# Fitting a nanobody to a DUF5655 protein

An aspartate juts from a helix, a negative charge right beside a hydrophobic patch of phenylalanine, isoleucine and leucine. It marks our site on the target, a DUF5655 domain-containing protein from Bacteroidota. The binder is a nanobody, numbered sequentially along its chain rather than by an antibody scheme. Every structure and binding effect here is computed, and none is measured.

Target sequence: MWTCPICAREFTATNQLHSCRERNLGDFLAGKSAHTVDLFDHLITEFLQLAPVKAYPTKSMIALGLKTNFAYVTQLGKNFIDVVFPFDEIYDDNLCFAKIKTVPGTNQHNHHFRMYLKEDINDEVRGFMRKSLEAES

Starting nanobody: EVQLQASGGGLVQAGGSLRLSCAASRSLSDFFRTGWYRQAPGKQRELVASIRFSGRTKYPDSVKGRFAISRDNAENTVYLQMNSLKPEDTAVYYCNTFTFRALDFWGQGTQVTVSS

Predicted structure:
């Protein structure tokens, strides 16, 4: 078993050739305000209280994963971050999600959370964070 | 795989200073948190300083104000400046990183001995 030191994917052969695109979180965080970086730090800190979550870049966003990807940081804004939770149920009785969009032809319902302040991760949001991780069990 | 090389330990008189270095084999931008831990004989390993990718630092009360963690992203190195050293600071010091991939890596220890 070999883990690529760049993308952390596992392979059976050492130094196996693959389409490894070196994208580091430094590139996503470069040029972002200290406030935005601190929001991302806080989000990861809160998740790490619950499980050993991984954060890594994909094509255009930061994926959060355990066994599979369970959430995405889709935007690092001037004074906010956007986080998407793809659930298989619609949770529309809440105060924290700005919108919910169903991926056409699927049972994937993307719940959009915009975080402006560390305190925006409250007990309601933590409940949805735990729910996202229960799907990983 | 992350390799961490700790250095800078040695013998110093009480009241003196030392700077420890932890050189990483890859960019510090891959690390959520890098920290220094110490273990004295017969004691459990304890955190003495940590720095997160955001720059946020943390220190236990036993070293706060005397120790300072810092980093040089260009050299992929994290430092621990230890001032006003006491005999109680005598220990093997280890650097550790916790990556964004939720993996821990440890360096080999460097001995710090503070004589009275």
């Amino acid at each position: 078993m070999w883990t690529c030191p760049i993308c952390a994917r596992e392979f059976t052969a050492t130094n196996q050739l693959h389409s490894c695109r070196e994208r580091n979180l430094g590139d996503f965080l470069a040029g972002k305000s200290a406030h935005t970086v601190d929001l991302f730090d806080h989000l990861i800190t809160e998740f790490l209280q619950l499980a050993p979550v991984k954060a890594y870049p994909t094509k255009s966003m930061i994926a959060l994963g355990l066994k599979t990807n369970f959430a995405y940081v889709t935007q690092l804004g001037k004074n906010f971050i956007d986080v998407v939770f793809p659930f298989d149920e619609i949770y529309d009785d809440n105060l924290c999600f700005a919108k919910i969009k169903t991926v056409p032809g699927t049972n994937q319902h993307n719940h959009h959370f915009r975080m402006y302040l560390k305190e925006d991760i409250n007990d309601e949001v933590r409940g949805f964070m735990r729910k996202s991780l229960e799907a990983e069990s | 795989e992350v390799q961490l090389q700790a250095s800078g330990g040695g013998l110093v008189q009480a009241g003196g200073s030392l700077r420890l270095s932890c050189a990483a084999s890859r960019s510090l931008s891959d690390f959520f948190r890098t920290g220094w831990y110490r273990q004295a004989p017969g004691k459990q390993r304890e955190l003495v300083a940590s720095i997160r990718f955001s720059g946020r630092t943390k220190y236990p009360d036993s070293v706060k104000g005397r120790f300072a963690i810092s980093r040089d992203n260009a050299e992929n190195t994290v430092y621990l400046q230890m001032n006003s050293l006491k005999p109680e600071d005598t220990a093997v010091y280890y650097c550790n990183t916790f990556t964004f991939r939720a993996l821990d890596f440890w360096g080999q220890g460097t001995q710090v001995t503070v004589s009275s």

The aspartate is the target's D41. At the start, the binder's CDR2 loop meets it, CDR1 touches the same helix, and CDR3 reaches across to the target's K54–Y56 strand. Each trial edits the running best, which is initially the starting nanobody.

## Trial 1: R101->L

R101->L, in CDR3, is predicted to improve binding. Both side chains lie against the target's Y56, so the contacts alone don't explain the gain. Leucine may simply cover the aromatic ring without bringing a charge that needs water. The edit joins the running best.

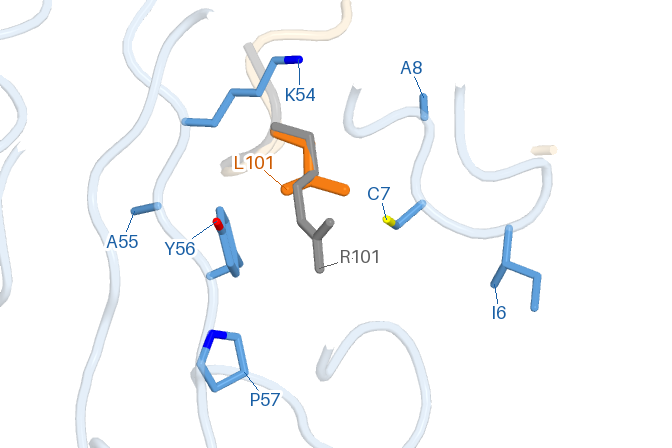
R101->L near the target's A8, K54 and Y56, with the old side chain gray, the new one orange and the target's residues blue. Dashes in these pictures mark polar contacts in a single prediction; the text follows the consensus of the predictions, so the two can differ.

## Trial 2: F53->I

With F53->I in CDR2, computed binding stays about level. The smaller isoleucine keeps the target's L29 and D41 but gives up V37 and F40. Meanwhile the binder's F32 reaches the target's D41 and T45, and its S54 gains a backbone hydrogen bond to D41. The gains and losses may cancel, and the running best is unchanged.

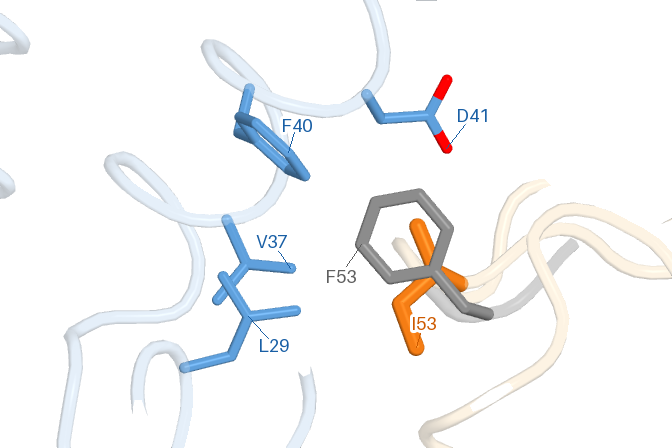
F53->I beside the target's L29, V37, F40 and D41.

## Trial 3: F53->I and A102->S

Pairing F53->I with A102->S in CDR3 sends computed binding up. I53 makes the same trade as before. Serine stays against the target's P52, as alanine did, and adds a hydrogen bond to the backbone of V53. Since F53->I alone made little difference, that new bond is the likely source of the gain. Both edits are carried forward.

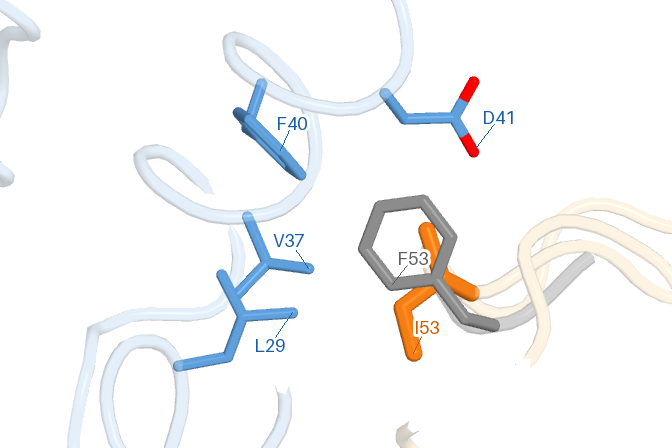
F53->I with the target's L29, V37, F40 and D41.

## Trial 4: F100->Y and S102->R

Together, the CDR3 edits F100->Y and S102->R are predicted to impair binding severely. Tyrosine keeps the phenylalanine's contacts with the target's L25, F40 and A55 and adds I44. Arginine stretches along the target's P52, V53 and K54 but lacks serine's hydrogen bond. That loss could be responsible, as could a hydroxyl pushed into a hydrophobic patch. Neither edit is kept.

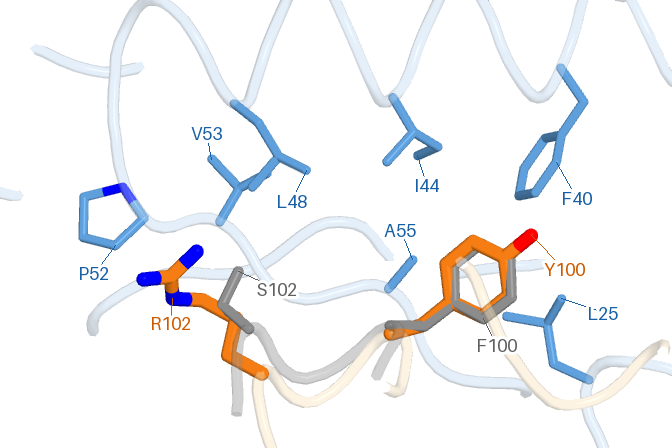
F100->Y and S102->R among the target's L25, F40, I44, P52, V53 and A55.

## Trial 5: F100->L and S102->N

Computed binding goes down with F100->L and S102->N. Leucine keeps the backbone hydrogen bond to the target's A55 but trades L25 for I44. Asparagine bonds to the backbone of the target's P52 instead of V53, and the binder's F98 leaves the target's L48. The blame can't be divided between the edits, and both are dropped.

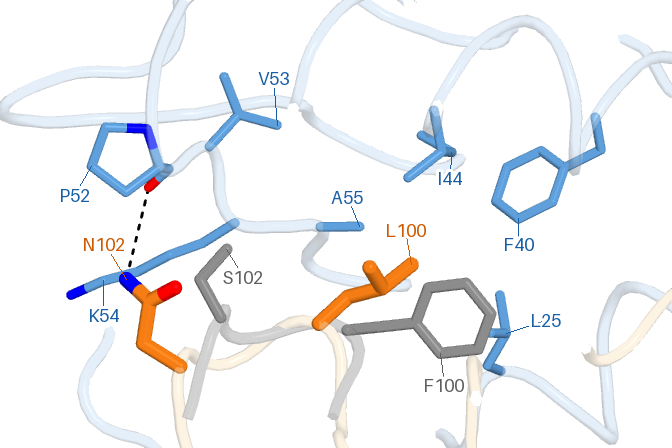
F100->L and S102->N near the target's L25, F40, I44, P52, V53 and A55.

## Trial 6: R52->L and L101->F

R52->L in CDR2, combined with L101->F in CDR3, is predicted to impair binding badly. The variant can't be placed reliably, so only the old contacts offer clues. Leucine cannot replace R52's salt bridge to the target's D41, and phenylalanine may be too bulky where L101 meets the target's A8 and Y56. Either could matter, and the running best stands.

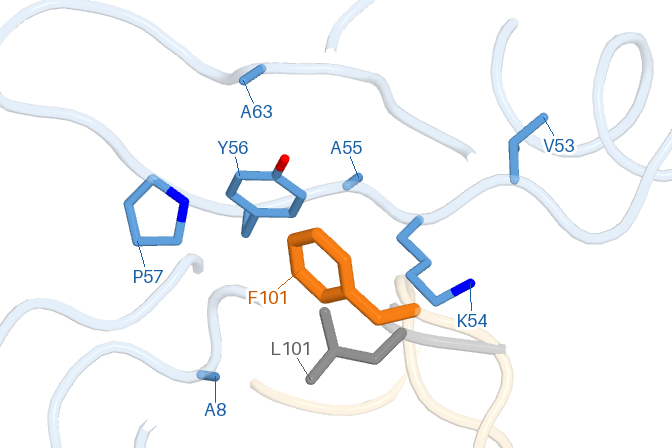
L101->F, overlaid on the earlier pose, near the target's A8, K54 and Y56.

## Trial 7: R52->Q

On its own, R52->Q is predicted to improve binding. The salt bridge gives way to hydrogen bonds with the target's D41 and T45, which lie a helical turn apart. A neutral amide that spans both seems to suit this spot better than a charge.

Farther off, the binder's R26, D30 and F31 settle against the target's I6, which may also help, though its F32 leaves the target's T45 and its I53 leaves L29. This becomes the running best.

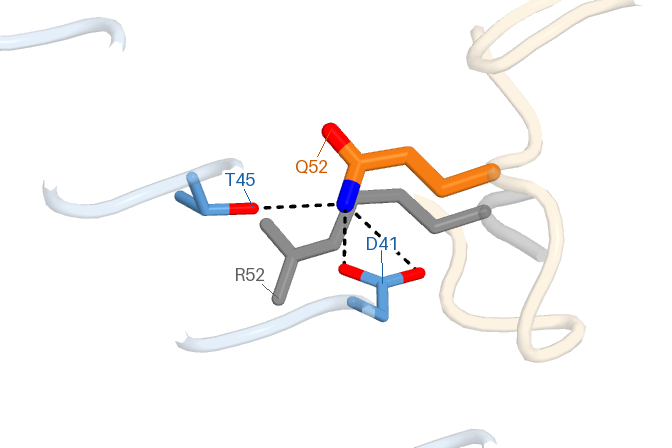
R52->Q alongside the target's D41 and T45.

## Trial 8: L103->S

Computed binding drops sharply after L103->S in CDR3. Leucine rests on the target's P5, while serine finds no lasting partner. The nanobody also repositions, pulling its R26 and D30 off the target's I6. A hydrophobic side chain against the proline ring probably helps seat this edge of the interface, and L103 stays.

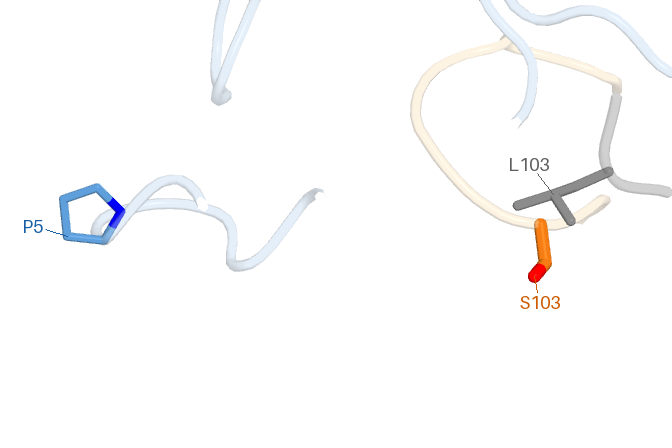
L103->S next to the target's P5.

## Trial 9: K58->R

The CDR2 edit K58->R is predicted to impair binding greatly. Lysine has no consistent contact with the target, arginine preserves its charge, and yet the variant has no dependable placement. The contacts don't explain this result. The edit is discarded.

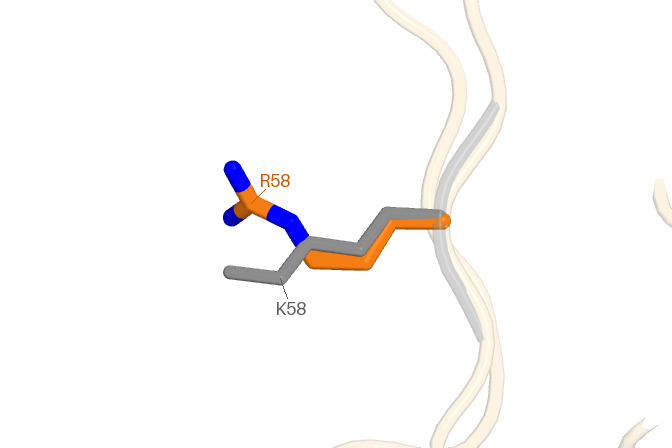
K58->R, overlaid on the earlier pose, with no target residue close enough to draw.

## Trial 10: F31->L

F31->L in CDR1 takes computed binding far down. The phenylalanine lies against the target's I6, and with leucine the modelled complex becomes uncertain. The broad ring may cover I6, or support its own loop, in a way the smaller side chain cannot. F31 is retained.

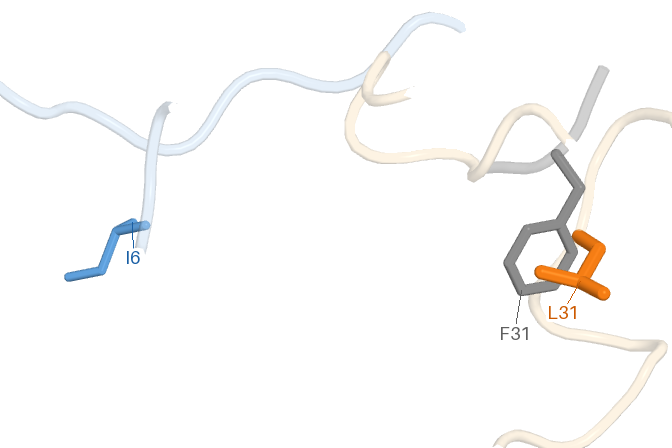
F31->L beside the target's I6.

## Trial 11: F98->R

Making the CDR3 edit F98->R is predicted to impair binding heavily. Phenylalanine touches the target's L48, whereas arginine holds on to nothing. The nanobody moves, and its F32 leaves the target's I44 and L48 for V37. A charge seems poorly suited to this hydrophobic end of the helix, and the edit is set aside.

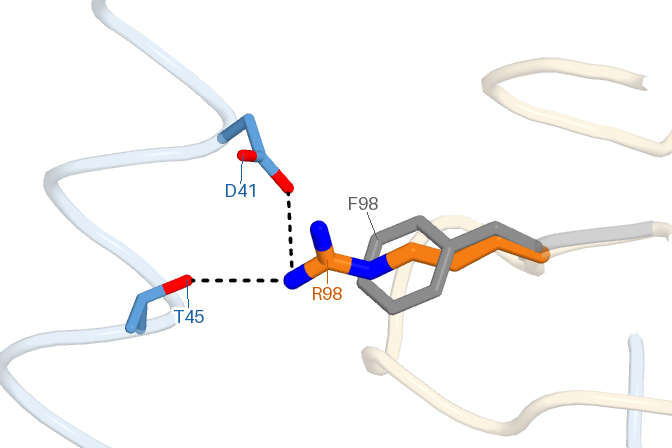
F98->R near the target's D41 and T45, with the old binder overlaid on the new pose.

## Trial 12: F32->Y

With F32->Y in CDR1, computed binding falls steeply. F32 lies along the target's D41, I44 and L48. Tyrosine adds only a hydroxyl, which may lack room or a hydrogen-bonding partner there, though no trustworthy structure emerges to check this. The running best keeps F32.

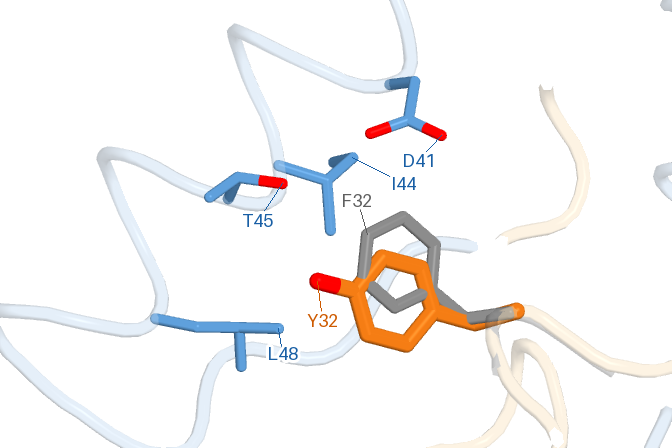
F32->Y, overlaid on the earlier pose, by the target's D41, I44, T45 and L48.

## Trial 13: R56->Y

R56->Y in CDR2 is predicted to impair binding substantially. Arginine forms salt bridges with the target's D38 and D41, despite the like charge of the target's K118 nearby. Tyrosine removes that possible repulsion but also the attraction, which probably matters more. The variant's position is unresolved, and it is not taken forward.

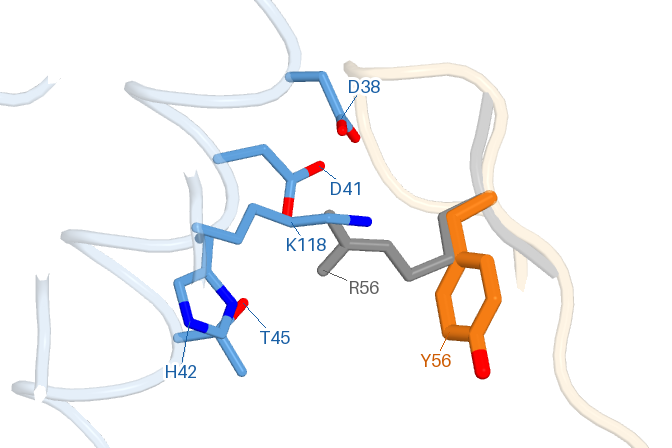
R56->Y, overlaid on the earlier pose, facing the target's D38, D41 and K118.

## Trial 14: R56->H

Computed binding goes down a long way with R56->H. Again, no convincing complex appears. Histidine is shorter than arginine and mostly uncharged at neutral pH. Like tyrosine, it seems to lack the reach and positive charge needed for the target's D38 and D41, so R56 stays.

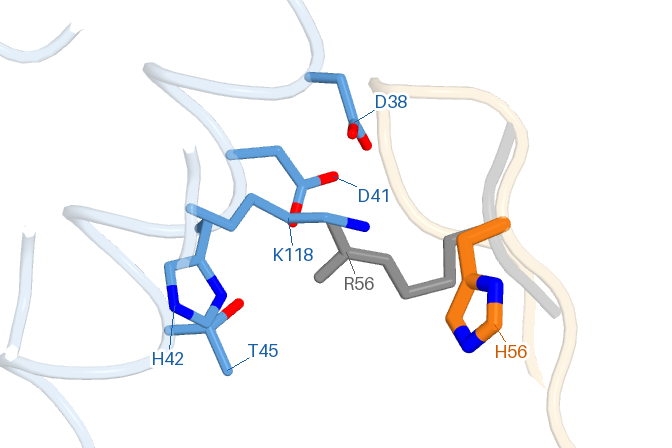
R56->H, overlaid on the earlier pose, facing the target's D38, D41 and K118.

## Trial 15: S54->R

For S54->R in CDR2, the prediction is a large loss of binding. Serine nestles against the target's V37, D38 and D41, hydrogen-bonding to D41 through both side chain and backbone. Arginine would complement the acids but probably cannot fit so close to the helix. Its placement is too uncertain to confirm this, and the edit is dropped.

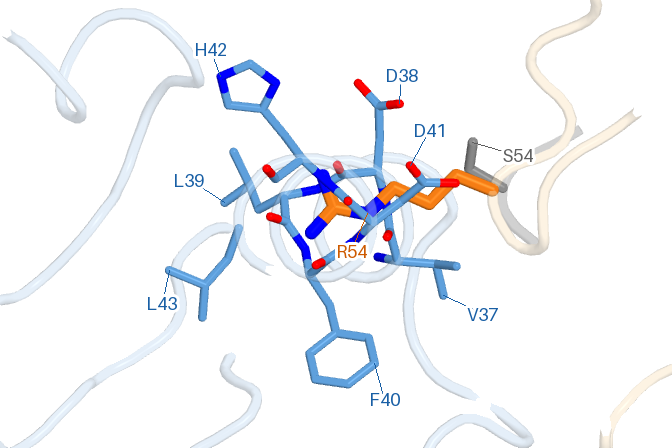
S54->R, overlaid on the earlier pose, against the target's V37, D38 and D41.

## Trial 16: R26->L and F100->L

R26->L in CDR1 and F100->L in CDR3 together send computed binding sharply down. L26 still touches the target's I6. L100 keeps the target's L25 and A55 but loses F40, while the binder's T99 and L103 lose the target's P5, and its L101 loses A8. A smaller side chain at 100 may unsettle CDR3, but neither edit is tested alone. Neither is kept.

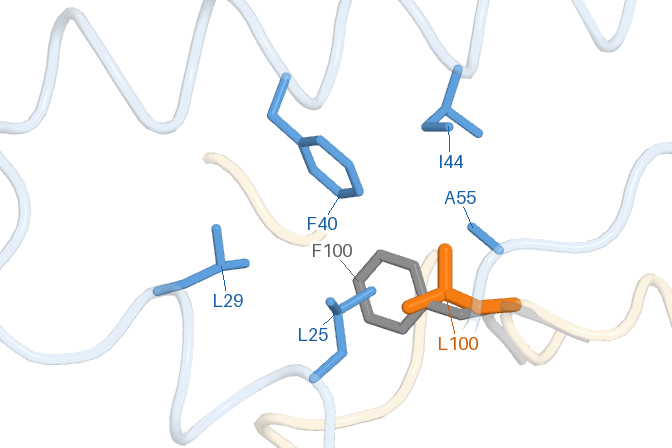
F100->L among the target's L25, F40, I44 and A55.

## What this target wants

The best design overall comes from trial 7 and carries R52->Q, F53->I, L101 in place of R101, and A102->S. Its modelled interface is confident, and it is predicted to bind far better than the starting nanobody.

Final sequence: EVQLQASGGGLVQAGGSLRLSCAASRSLSDFFRTGWYRQAPGKQRELVASIQISGRTKYPDSVKGRFAISRDNAENTVYLQMNSLKPEDTAVYYCNTFTFLSLDFWGQGTQVTVSS

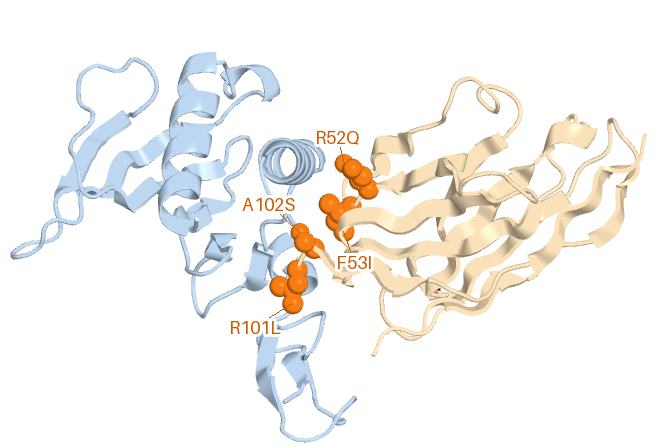
The whole final complex, with the target pale blue, the binder pale orange and the side chains that differ from the start as orange spheres.

Around the target's D41, the predictions favor a polar cluster on the binder: glutamine at 52 to span D41 and T45, a small serine at 54, and arginine at 56 to pair with D38 and D41. Binder position 53 accepts either phenylalanine or isoleucine.

Elsewhere they favor mostly hydrophobic contacts. The binder's F32 and F98 cover the target's I44 and L48, its F31 and L103 meet the target's I6 and P5, and its L101 lies against the target's Y56. The binder's F100 sits on the target's L25 and F40 and bonds to the backbone of A55, though it is only ever edited alongside another residue. At binder position 102, a serine reaching the backbone of the target's V53 is preferred.

The predictions argue against polar or charged side chains at binder positions 32, 98 and 103, a smaller one at 31, a bulky one at 54, and losing the charge at 56. They also favor leaving the binder's K58 alone, for reasons the contacts don't reveal.